The target is a Secretion system C-terminal sorting domain-containing protein from unclassified Flavobacteriaceae, or possibly one domain of it: MSCLGLAAQQEAVESFNKNSEEKLAFQLYPNPMTGNTLNIVSDHTGLMSVLVVNILGEVVYETTTYEHFITPNNLKAGIYIVKIMRGGRQGLGRLVVP

The starting binder is an antibody Fv, made of VH and VL: VH: QVQLVQSGAEVKKPGASVKVSCKASGYTFTSGSINWMRQAPGQGLEWMGWIIVVLRLATYADKFQGRVTFTLDTSISTAYMELSRLRSDDTAVYYCARFEEDDNDKWKSYWGQGTLVTVSS VL: DVVMTQSPLSLPVTLGQPASISCRSSQSLLDDIGDTYLHWYLQKPGQSPQLLIYLVSNRASGVPDRFSGSGSGTDFTLKISRVEAEDVGVYYCMQELNFRITFGQGTKLEIK

Folding the sequences together gives this model.
Amino acid sequence: MSCLGLAAQQEAVESFNKNSEEKLAFQLYPNPMTGNTLNIVSDHTGLMSVLVVNILGEVVYETTTYEHFITPNNLKAGIYIVKIMRGGRQGLGRLVVP
Amino acid sequence: QVQLVQSGAEVKKPGASVKVSCKASGYTFTSGSINWMRQAPGQGLEWMGWIIVVLRLATYADKFQGRVTFTLDTSISTAYMELSRLRSDDTAVYYCARFEEDDNDKWKSYWGQGTLVTVSS
Amino acid sequence: DVVMTQSPLSLPVTLGQPASISCRSSQSLLDDIGDTYLHWYLQKPGQSPQLLIYLVSNRASGVPDRFSGSGSGTDFTLKISRVEAEDVGVYYCMQELNFRITFGQGTKLEIK
């Protein structure tokens, strides 16, 4: 059971979310991301803002789109944090890129 | 040139709080994170946590959870670390650091000069 | 927390000779996709630490090629092929699996 890392990550996410906004329910797939397209399916529609952050804390991809997917073609293998904003809500997810 | 400049040395009594600043320059402040470490005299490095600036997302090491708070003032490209309920074993040099990947896919680190915090009665 | 254990803690070396530092983690540092989050830092006397090696074996920007890293799982090694006077300082291994960091105790390298 590797709950320690998950618990620490979830705590940071909850602290951040408590500061400003309603939570966005969404899913990322495929995860691991086995191609160059990441689908983002959420319970809201409209303009979506996406930030992808690497283990160094750097923003490596940023886009705004009406689509249900993004194509971050230059992502290296690694683990990322993805922030999604849509319909006045936001959420954080973990993305694995092989 | 990326540069992290920290506030000056502090002397505090047990039970007080200290707030160390870390002013960043030479890069887009929101494009990365700030890590906080400390080093007690004659001892090794200890990670206190980090903050991803654009996300305002802080992660604290378990040892410091509940006593440490990271904050930001993005208008002046500055990160802060506040440690409360100080005790004598909090005497250390406190560092802020940024890690980044350069144009050649190589990692680089930038550290502040360190801030000595002395806790004594 | 992941505990990082270095050996030796003190390493006197003759100038021009090789040096080797071991680091062992209390659990595997391999992630879901096969990356291993083990890094090495050098803190020279009177200076802030500097990154030497990241992800086991990659040299950071500006690091001479006499430094190399290797290892897998829980067992890692930093090697210096020929020690120079500027290599004096304390070497730390560091892990950051799951966005949380711990350091080894440090290995003090000295010229004897």

The site centers on a target loop that exposes Ile55 and Leu56, followed by Gly57 and Glu58. Around it lie hydrophobic residues such as Leu51, Val53 and Ile81, and the positively charged Lys76 and Arg94. Numbering is sequential along each chain; binder residues carry a VH or VL label, and unlabeled residues are the target's. All structures and outcomes here are computed predictions, untested by experiment.

## Candidate 1: VH Glu101Val

Here VH Glu101Val is examined, and predicted binding is essentially unaffected. In CDR-H3, the glutamate forms a salt bridge with Lys76 but sits near the like-charged Glu58. Valine instead rests against Leu56, with a backbone hydrogen bond to Glu58. The gains may offset the lost bridge, and the starting design remains the running best.

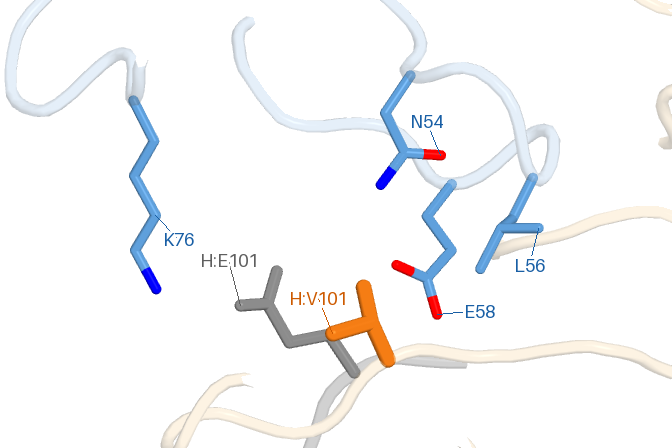
VH Glu101Val, with the old side chain gray, the new one orange, and target Leu56, Glu58 and Lys76 blue. Only one of the repeated predictions is pictured each time, with dashes for its possible hydrogen bonds; only those that persist from model to model count as bonds in the text.

## Candidate 2: VH Arg98Lys/VL Phe99Tyr

As a result of VH Arg98Lys/VL Phe99Tyr, predicted affinity is neither gained nor lost. Either basic residue only grazes Glu58. In CDR-L3, phenylalanine lies against Ile55, Ile79 and Ile81, whereas tyrosine, in a shifted pose, merely brushes Ala7 and Glu11. The contacts do not explain why losing this packing costs so little. Neither mutation is kept.

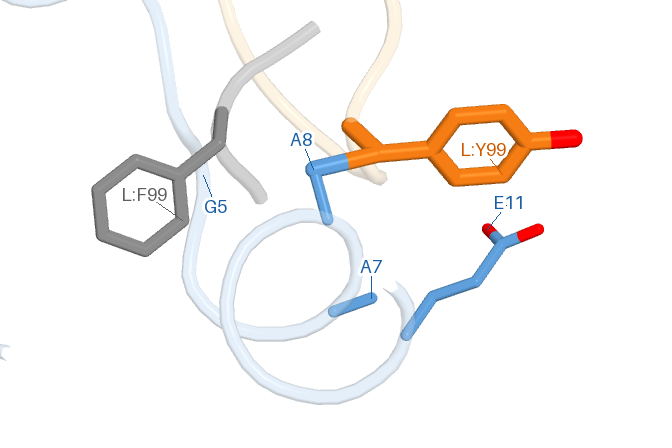
VL Phe99Tyr, overlaid in the new pose, with target Ala7, Ala8 and Glu11.

## Candidate 3: VH Gly32Tyr/Glu101Tyr

The predicted effect of VH Gly32Tyr/Glu101Tyr on binding is negative, and the pair is dropped. Bulky rings replace a CDR-H1 glycine beside Gly57 and Glu58, and the glutamate that pairs with Lys76. Crowding is plausible, but the variant cannot be placed reliably on the target, so its contacts are unknown.

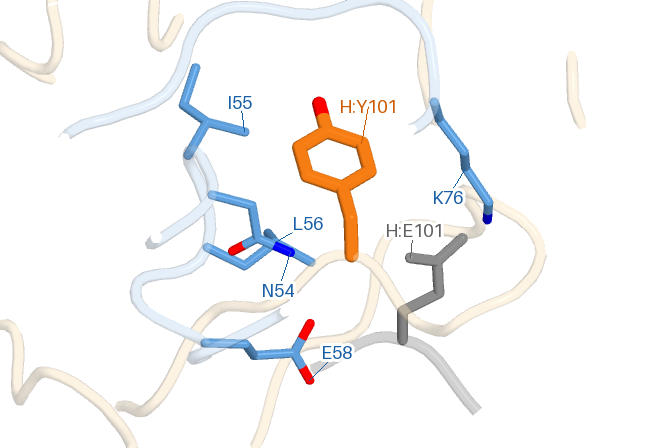
VH Glu101Tyr, laid onto the earlier design's pose, with target Leu56, Glu58 and Lys76.

## Candidate 4: VL Asp35Val

If VL Asp35Val is engineered into this binder, the target is expected to find it much the same partner. The CDR-L1 aspartate only skims Ala77 and Gly78. The pose moves and valine finds no lasting contact, so its hydrophobic surface apparently goes unused. Aspartate stays.

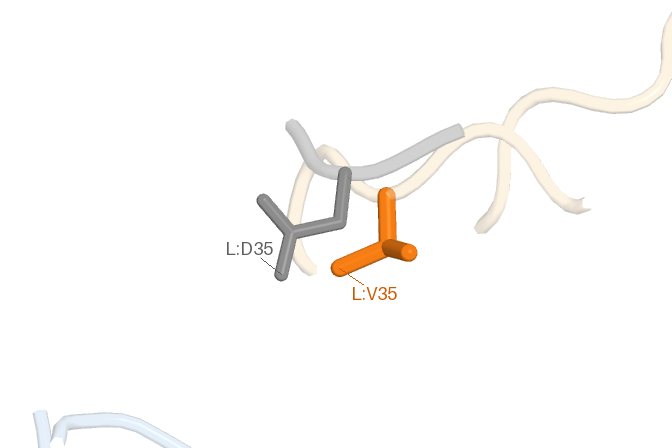
VL Asp35Val, overlaid in the new pose, with no target residue near enough to draw.

## Candidate 5: VL Asp32Glu

With VL Asp32Glu, the binder is predicted to bind the target more tightly. Both acids form a salt bridge from CDR-L1 to Arg94, but glutamate also leans on Val96. Its extra methylene probably adds packing while preserving the charge pair. This becomes the running best.

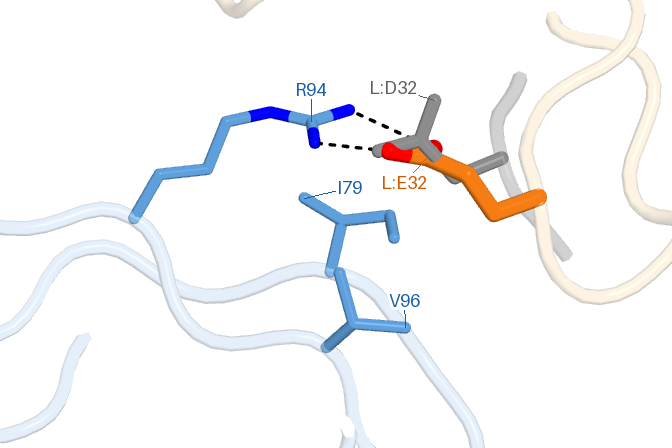
VL Asp32Glu, overlaid in the new pose, with target Ile79, Arg94 and Val96.

## Candidate 6: VH Trp50Asp/Leu55Trp

In the VH Trp50Asp/Leu55Trp variant, the binder's modelled hold on the target is about unchanged. In CDR-H2, VH Trp55 keeps leucine's packing against Leu51, Val53 and Lys83 and extends to Ile81 and Leu92. However, VH Asp50 gives up the old contact with Gly57, the binder shifts, and VH Ser33 loses its hydrogen bond to Leu56. These changes may cancel, and the pair is set aside.

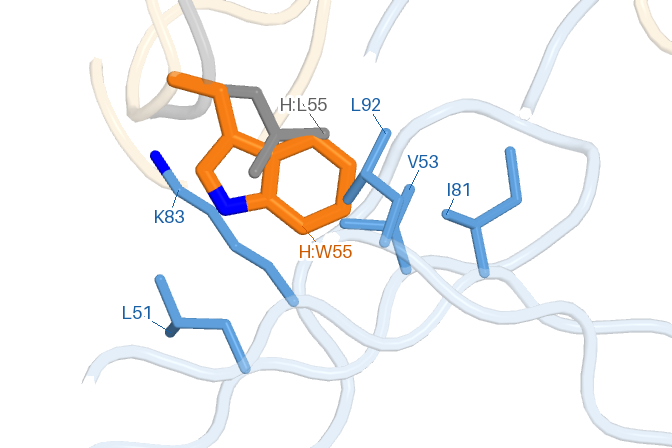
VH Leu55Trp, overlaid in the new pose, with target Leu51, Val53, Ile81, Lys83 and Leu92.

## Candidate 7: VH Arg56Gly

Here VH Arg56Gly is examined, and computed binding is about the same. Neither residue engages the target consistently from this CDR-H2 position, which probably explains why removing a long, charged side chain matters little. Arginine is retained.

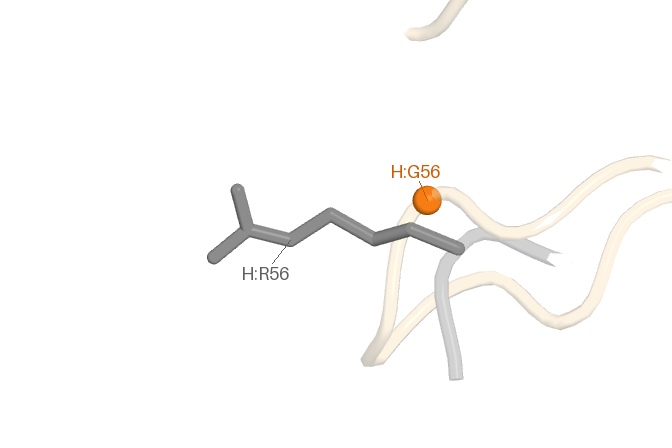
VH Arg56Gly, overlaid in the new pose, with no target residue close enough to show.

## Candidate 8: VL Tyr37Leu

As a result of VL Tyr37Leu, predicted affinity hardly moves. Leucine preserves this CDR-L1 position's contact with Ile55, suggesting that an aliphatic surface can stand in for the ring. As the pose adjusts, VL Glu32 reaches Ile79, while VH contacts with Leu56, Val59 and Phe16 lapse. Tyrosine stays.

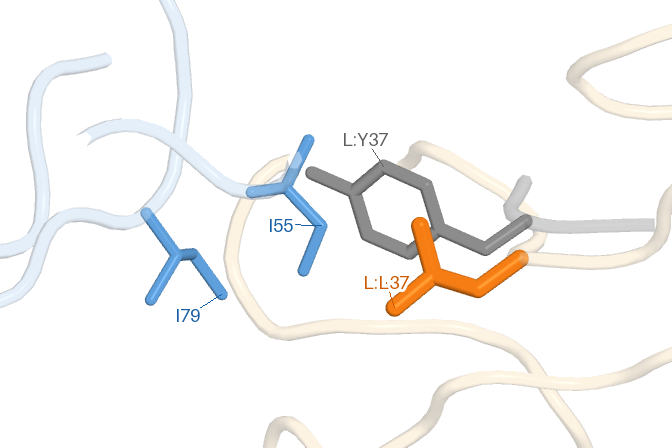
VL Tyr37Leu with target Ile55 and Ile79.

## Candidate 9: VH Ala58Trp/Thr59Val

The modelled effect of VH Ala58Trp/Thr59Val on binding is neutral. The original CDR-H2 residues scarcely reach the target. Tryptophan now lies against Asn17, with a hydrogen bond between their backbones, and valine meets Phe16, while VL Phe99 loses Tyr80. Added contacts need not improve a design, and these mutations are not carried forward.

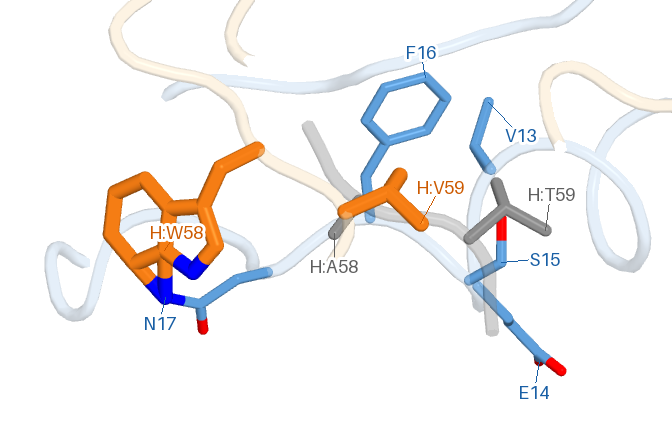
VH Ala58Trp/Thr59Val with target Val13 through Asn17.

## Candidate 10: VH Val54Ile

If VH Val54Ile is introduced, the target is predicted to find the binder an equivalent partner. Valine in CDR-H2 touches Leu51 and Val59; isoleucine, in an altered pose, keeps only Leu51. The added bulk seems to offer nothing, and valine remains.

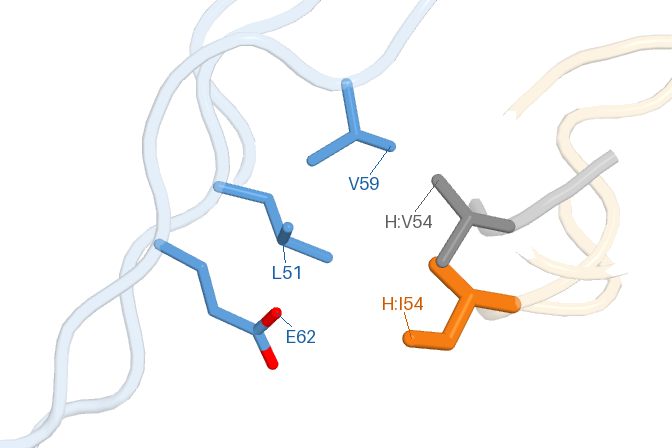
VH Val54Ile with target Leu51, Val59 and Glu62.

## Candidate 11: VH Ser33Tyr/Asp105Trp

With VH Ser33Tyr/Asp105Trp, the binder is predicted to bind less tightly. The CDR-H1 serine hydrogen-bonds to the backbone of Leu56, and the CDR-H3 aspartate pairs with Lys76. Large aromatics probably suit these polar roles poorly, but no dependable pose emerges, and neither mutation can be blamed alone. Both are discarded.

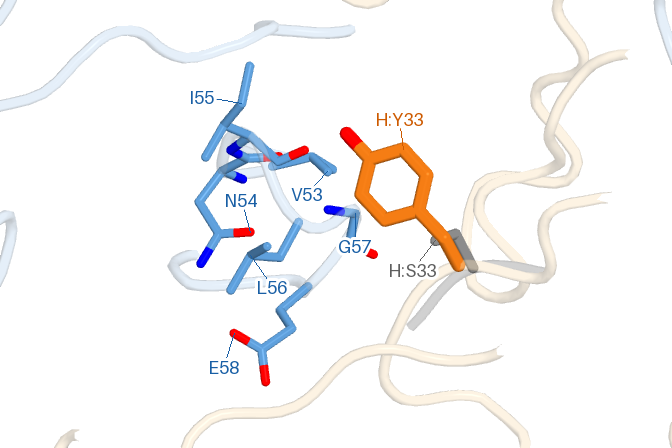
VH Ser33Tyr, laid onto the earlier design's pose, with target Val53 through Glu58.

## Candidate 12: VH Glu101Tyr

In the VH Glu101Tyr variant, the predicted hold on the target is essentially unchanged. Tyrosine settles against Leu56, giving up the Lys76 bridge along with both the backbone hydrogen bond and the charge conflict at Glu58. The binder repositions, and CDR-H1 gains backbone bonds to Leu56 and Gly57 while losing that to Val59. The mutation is not kept, but its neutrality points to VH Gly32Tyr as the likelier liability in candidate 3.

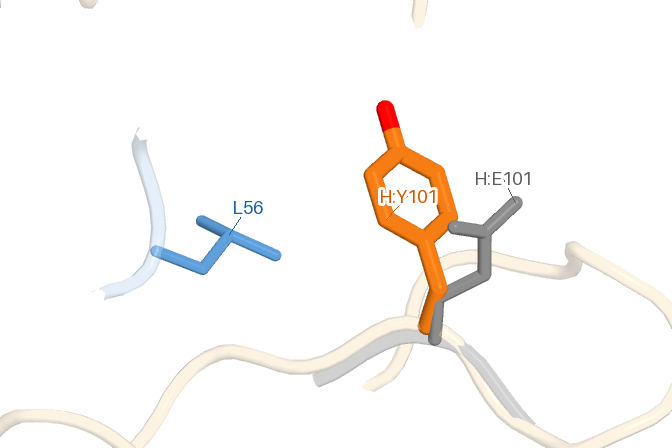
VH Glu101Tyr, overlaid in the new pose, with target Leu56.

## Candidate 13: VH Ser31Asn/VL Phe99Met

Here VH Ser31Asn/VL Phe99Met is examined, and predicted binding is enhanced. Like serine, asparagine bonds to the backbone of Val59, and it also rests against Glu58. Flexible methionine trades the ring's broad contact around Ile55 and Ile79 for Gln9, keeping Ile81.

In the shifted pose, VH Gly32 and VH Ser33 pair backbone to backbone with Gly57 and Leu56. Better seating of CDR-H1 may explain the gain, though the same bonds bring no net benefit in candidate 12. The two mutations enter the running best together, their separate effects unknown.

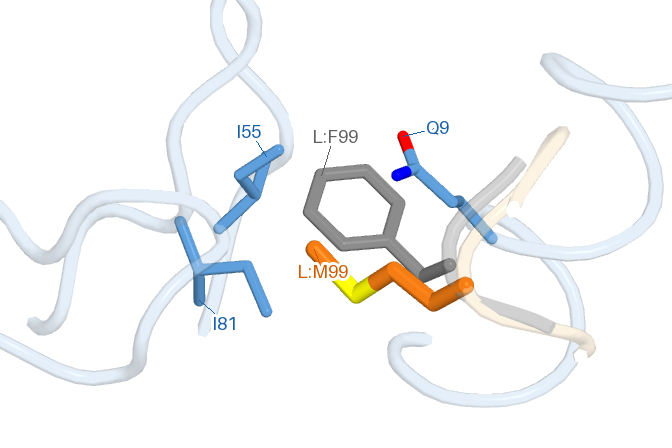
VL Phe99Met, overlaid in the new pose, with target Gln9, Ile55 and Ile81.

## Candidate 14: VL Ile33Ala/Glu96Tyr

As a result of VL Ile33Ala/Glu96Tyr, a great deal of predicted affinity is gained. In CDR-L1, alanine maintains the Gly78 contact with less bulk. In CDR-L3, glutamate hardly reaches Ile55, whereas tyrosine covers Ile55 and Leu56 and hydrogen-bonds to the Ile55 backbone. Elsewhere, VL Asn98 gains a hydrogen bond to Arg94, and VH Trp107 lets go of Ile55.

A ring tipped with a hydroxyl seems well suited to a hydrophobic loop with accessible backbone, although the alanine may contribute too. Both mutations join the running best.

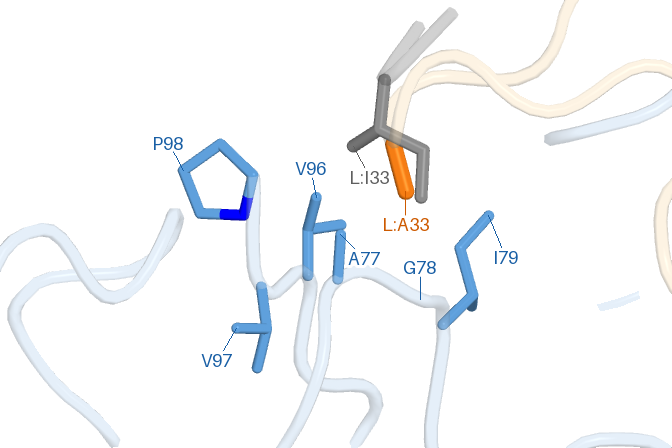
VL Ile33Ala with target Ala77, Gly78, Ile79 and Val96.

## Candidate 15: VH Phe99Asn/Glu100Thr

The computed effect of VH Phe99Asn/Glu100Thr on binding is neutral. In CDR-H3, asparagine only brushes Leu56, as phenylalanine does. Threonine replaces a like-charge encounter with Glu58 by a hydrogen bond. That looks favorable, and the contacts leave the lack of benefit unexplained. The running best stands.

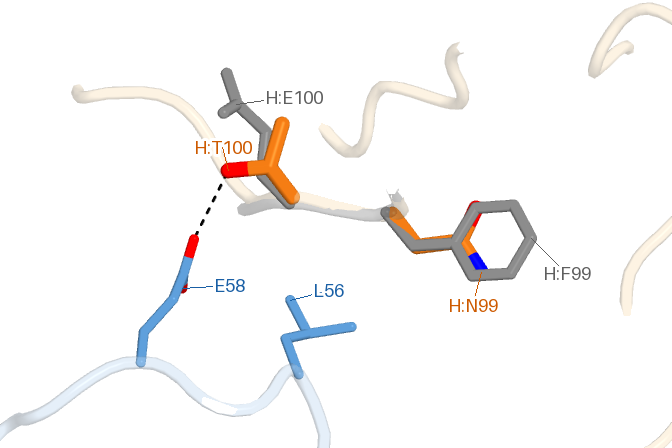
VH Phe99Asn/Glu100Thr with target Leu56 and Glu58.

## Candidate 16: VL Asp35Ile

If VL Asp35Ile is engineered in, the target is expected to find the binder a similar partner. Isoleucine makes a hydrophobic contact with Ala77, which aspartate only skims. Together with the earlier valine, this suggests a peripheral position with little influence. The mutation is left out.

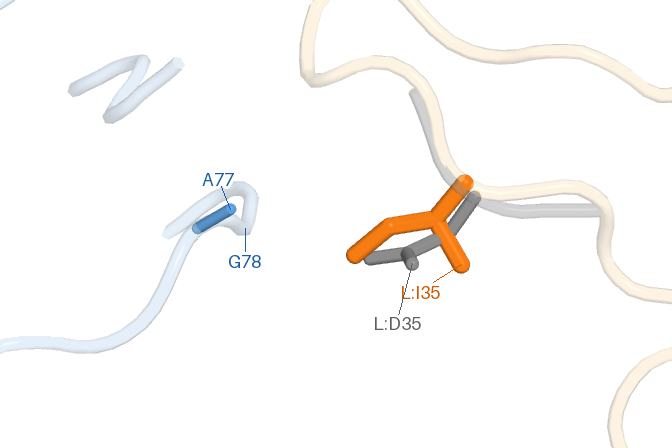
VL Asp35Ile with target Ala77 and Gly78.

## Candidate 17: VH Gly32Asn/Glu101Asp

With VH Gly32Asn/Glu101Asp, the binder is predicted to bind far less tightly. Asparagine keeps the backbone bond to Gly57 and aspartate keeps the bridge to Lys76, but VH Arg98 loses the salt bridge it makes with Glu58 in the running best. A side chain in place of glycine may disturb this region, though the shorter acid could share responsibility. The pair is rejected.

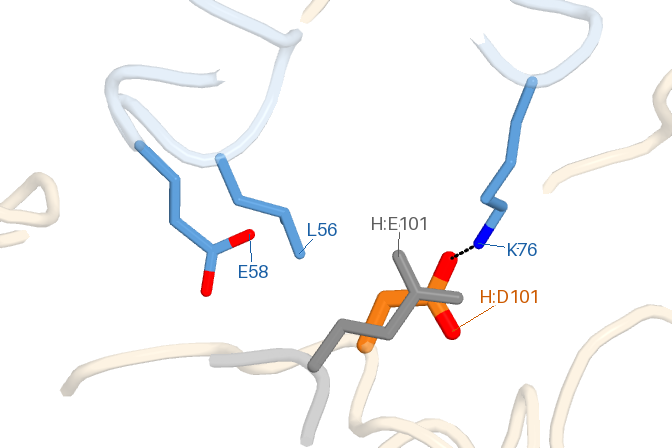
VH Glu101Asp with target Leu56, Glu58 and Lys76.

## Candidate 18: VH Gly32Ser/VL Ala33Val

In the VH Gly32Ser/VL Ala33Val variant, the modelled hold on the target is weaker. Serine retains the Gly57 backbone bond, valine still meets Gly78, and packing is added elsewhere at Ile55 and Ile79. Yet the bridge from VH Arg98 to Glu58 disappears again, suggesting that even a small side chain at VH position 32 is disruptive. An effect of valine cannot be excluded, and neither mutation is kept.

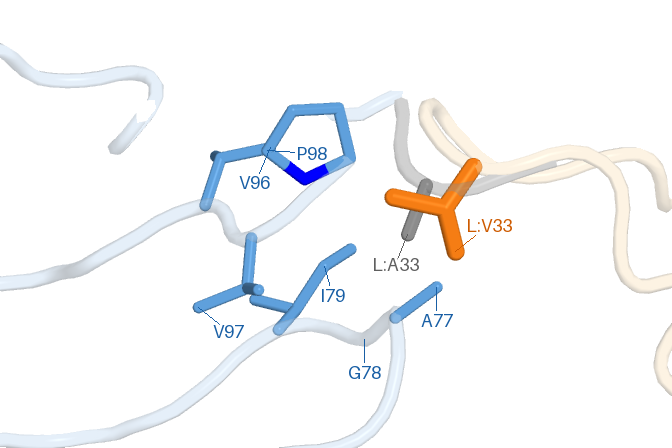
VL Ala33Val with target Ala77, Gly78, Ile79 and Val96.

## The resulting design

The best design overall is candidate 14, predicted to bind far better than the start. It carries VH Ser31Asn and VL Asp32Glu/Ile33Ala/Glu96Tyr/Phe99Met: VH: QVQLVQSGAEVKKPGASVKVSCKASGYTFTNGSINWMRQAPGQGLEWMGWIIVVLRLATYADKFQGRVTFTLDTSISTAYMELSRLRSDDTAVYYCARFEEDDNDKWKSYWGQGTLVTVSS VL: DVVMTQSPLSLPVTLGQPASISCRSSQSLLDEAGDTYLHWYLQKPGQSPQLLIYLVSNRASGVPDRFSGSGSGTDFTLKISRVEAEDVGVYYCMQYLNMRITFGQGTKLEIK

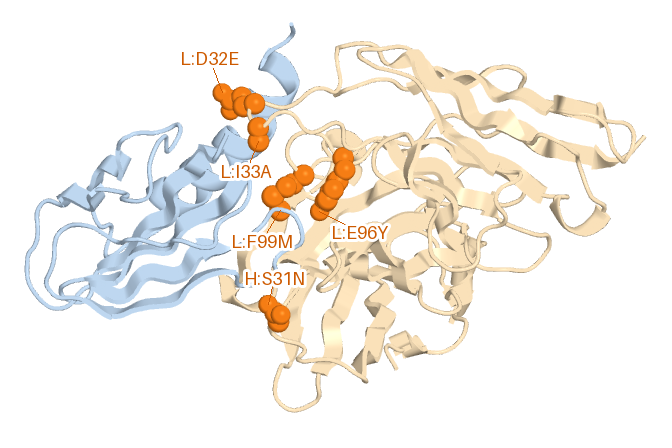
The final complex, with the target pale blue, the binder pale orange, and side chains that differ from the start as orange spheres.

## What this target wants

The predictions favor a binder that engages both the side chains and the backbone of the loop from Ile55 to Val59. VL Tyr96, VL Tyr37 and VH Trp107 cover its hydrophobic residues, while VH Asn31, VH Gly32 and VH Ser33 hydrogen-bond along its backbone. The largest predicted gain pairs tyrosine at VL 96 with a small alanine at VL 33; another pairs asparagine at VH 31 with methionine at VL 99.

Around that loop, the favored design matches the target's charges. Glutamate is preferred to aspartate at VL 32 opposite Arg94, VH Arg98 meets Glu58, and VH Asp105 and VH Glu101 meet Lys76, although VH 101 also tolerates valine or tyrosine. Hydrophobic residues at VH 54, 55 and 57 cover Leu51, Val53, Ile81, Leu92 and Phe16.

The predictions argue against replacing VH Gly32, since every variant that does so fares worse, though each carries a second mutation. They also disfavor putting large aromatics at VH 33 and VH 105 together. Extra bulk in CDR-H2 and hydrophobic residues at VL 35 bring no predicted benefit in the variants tried.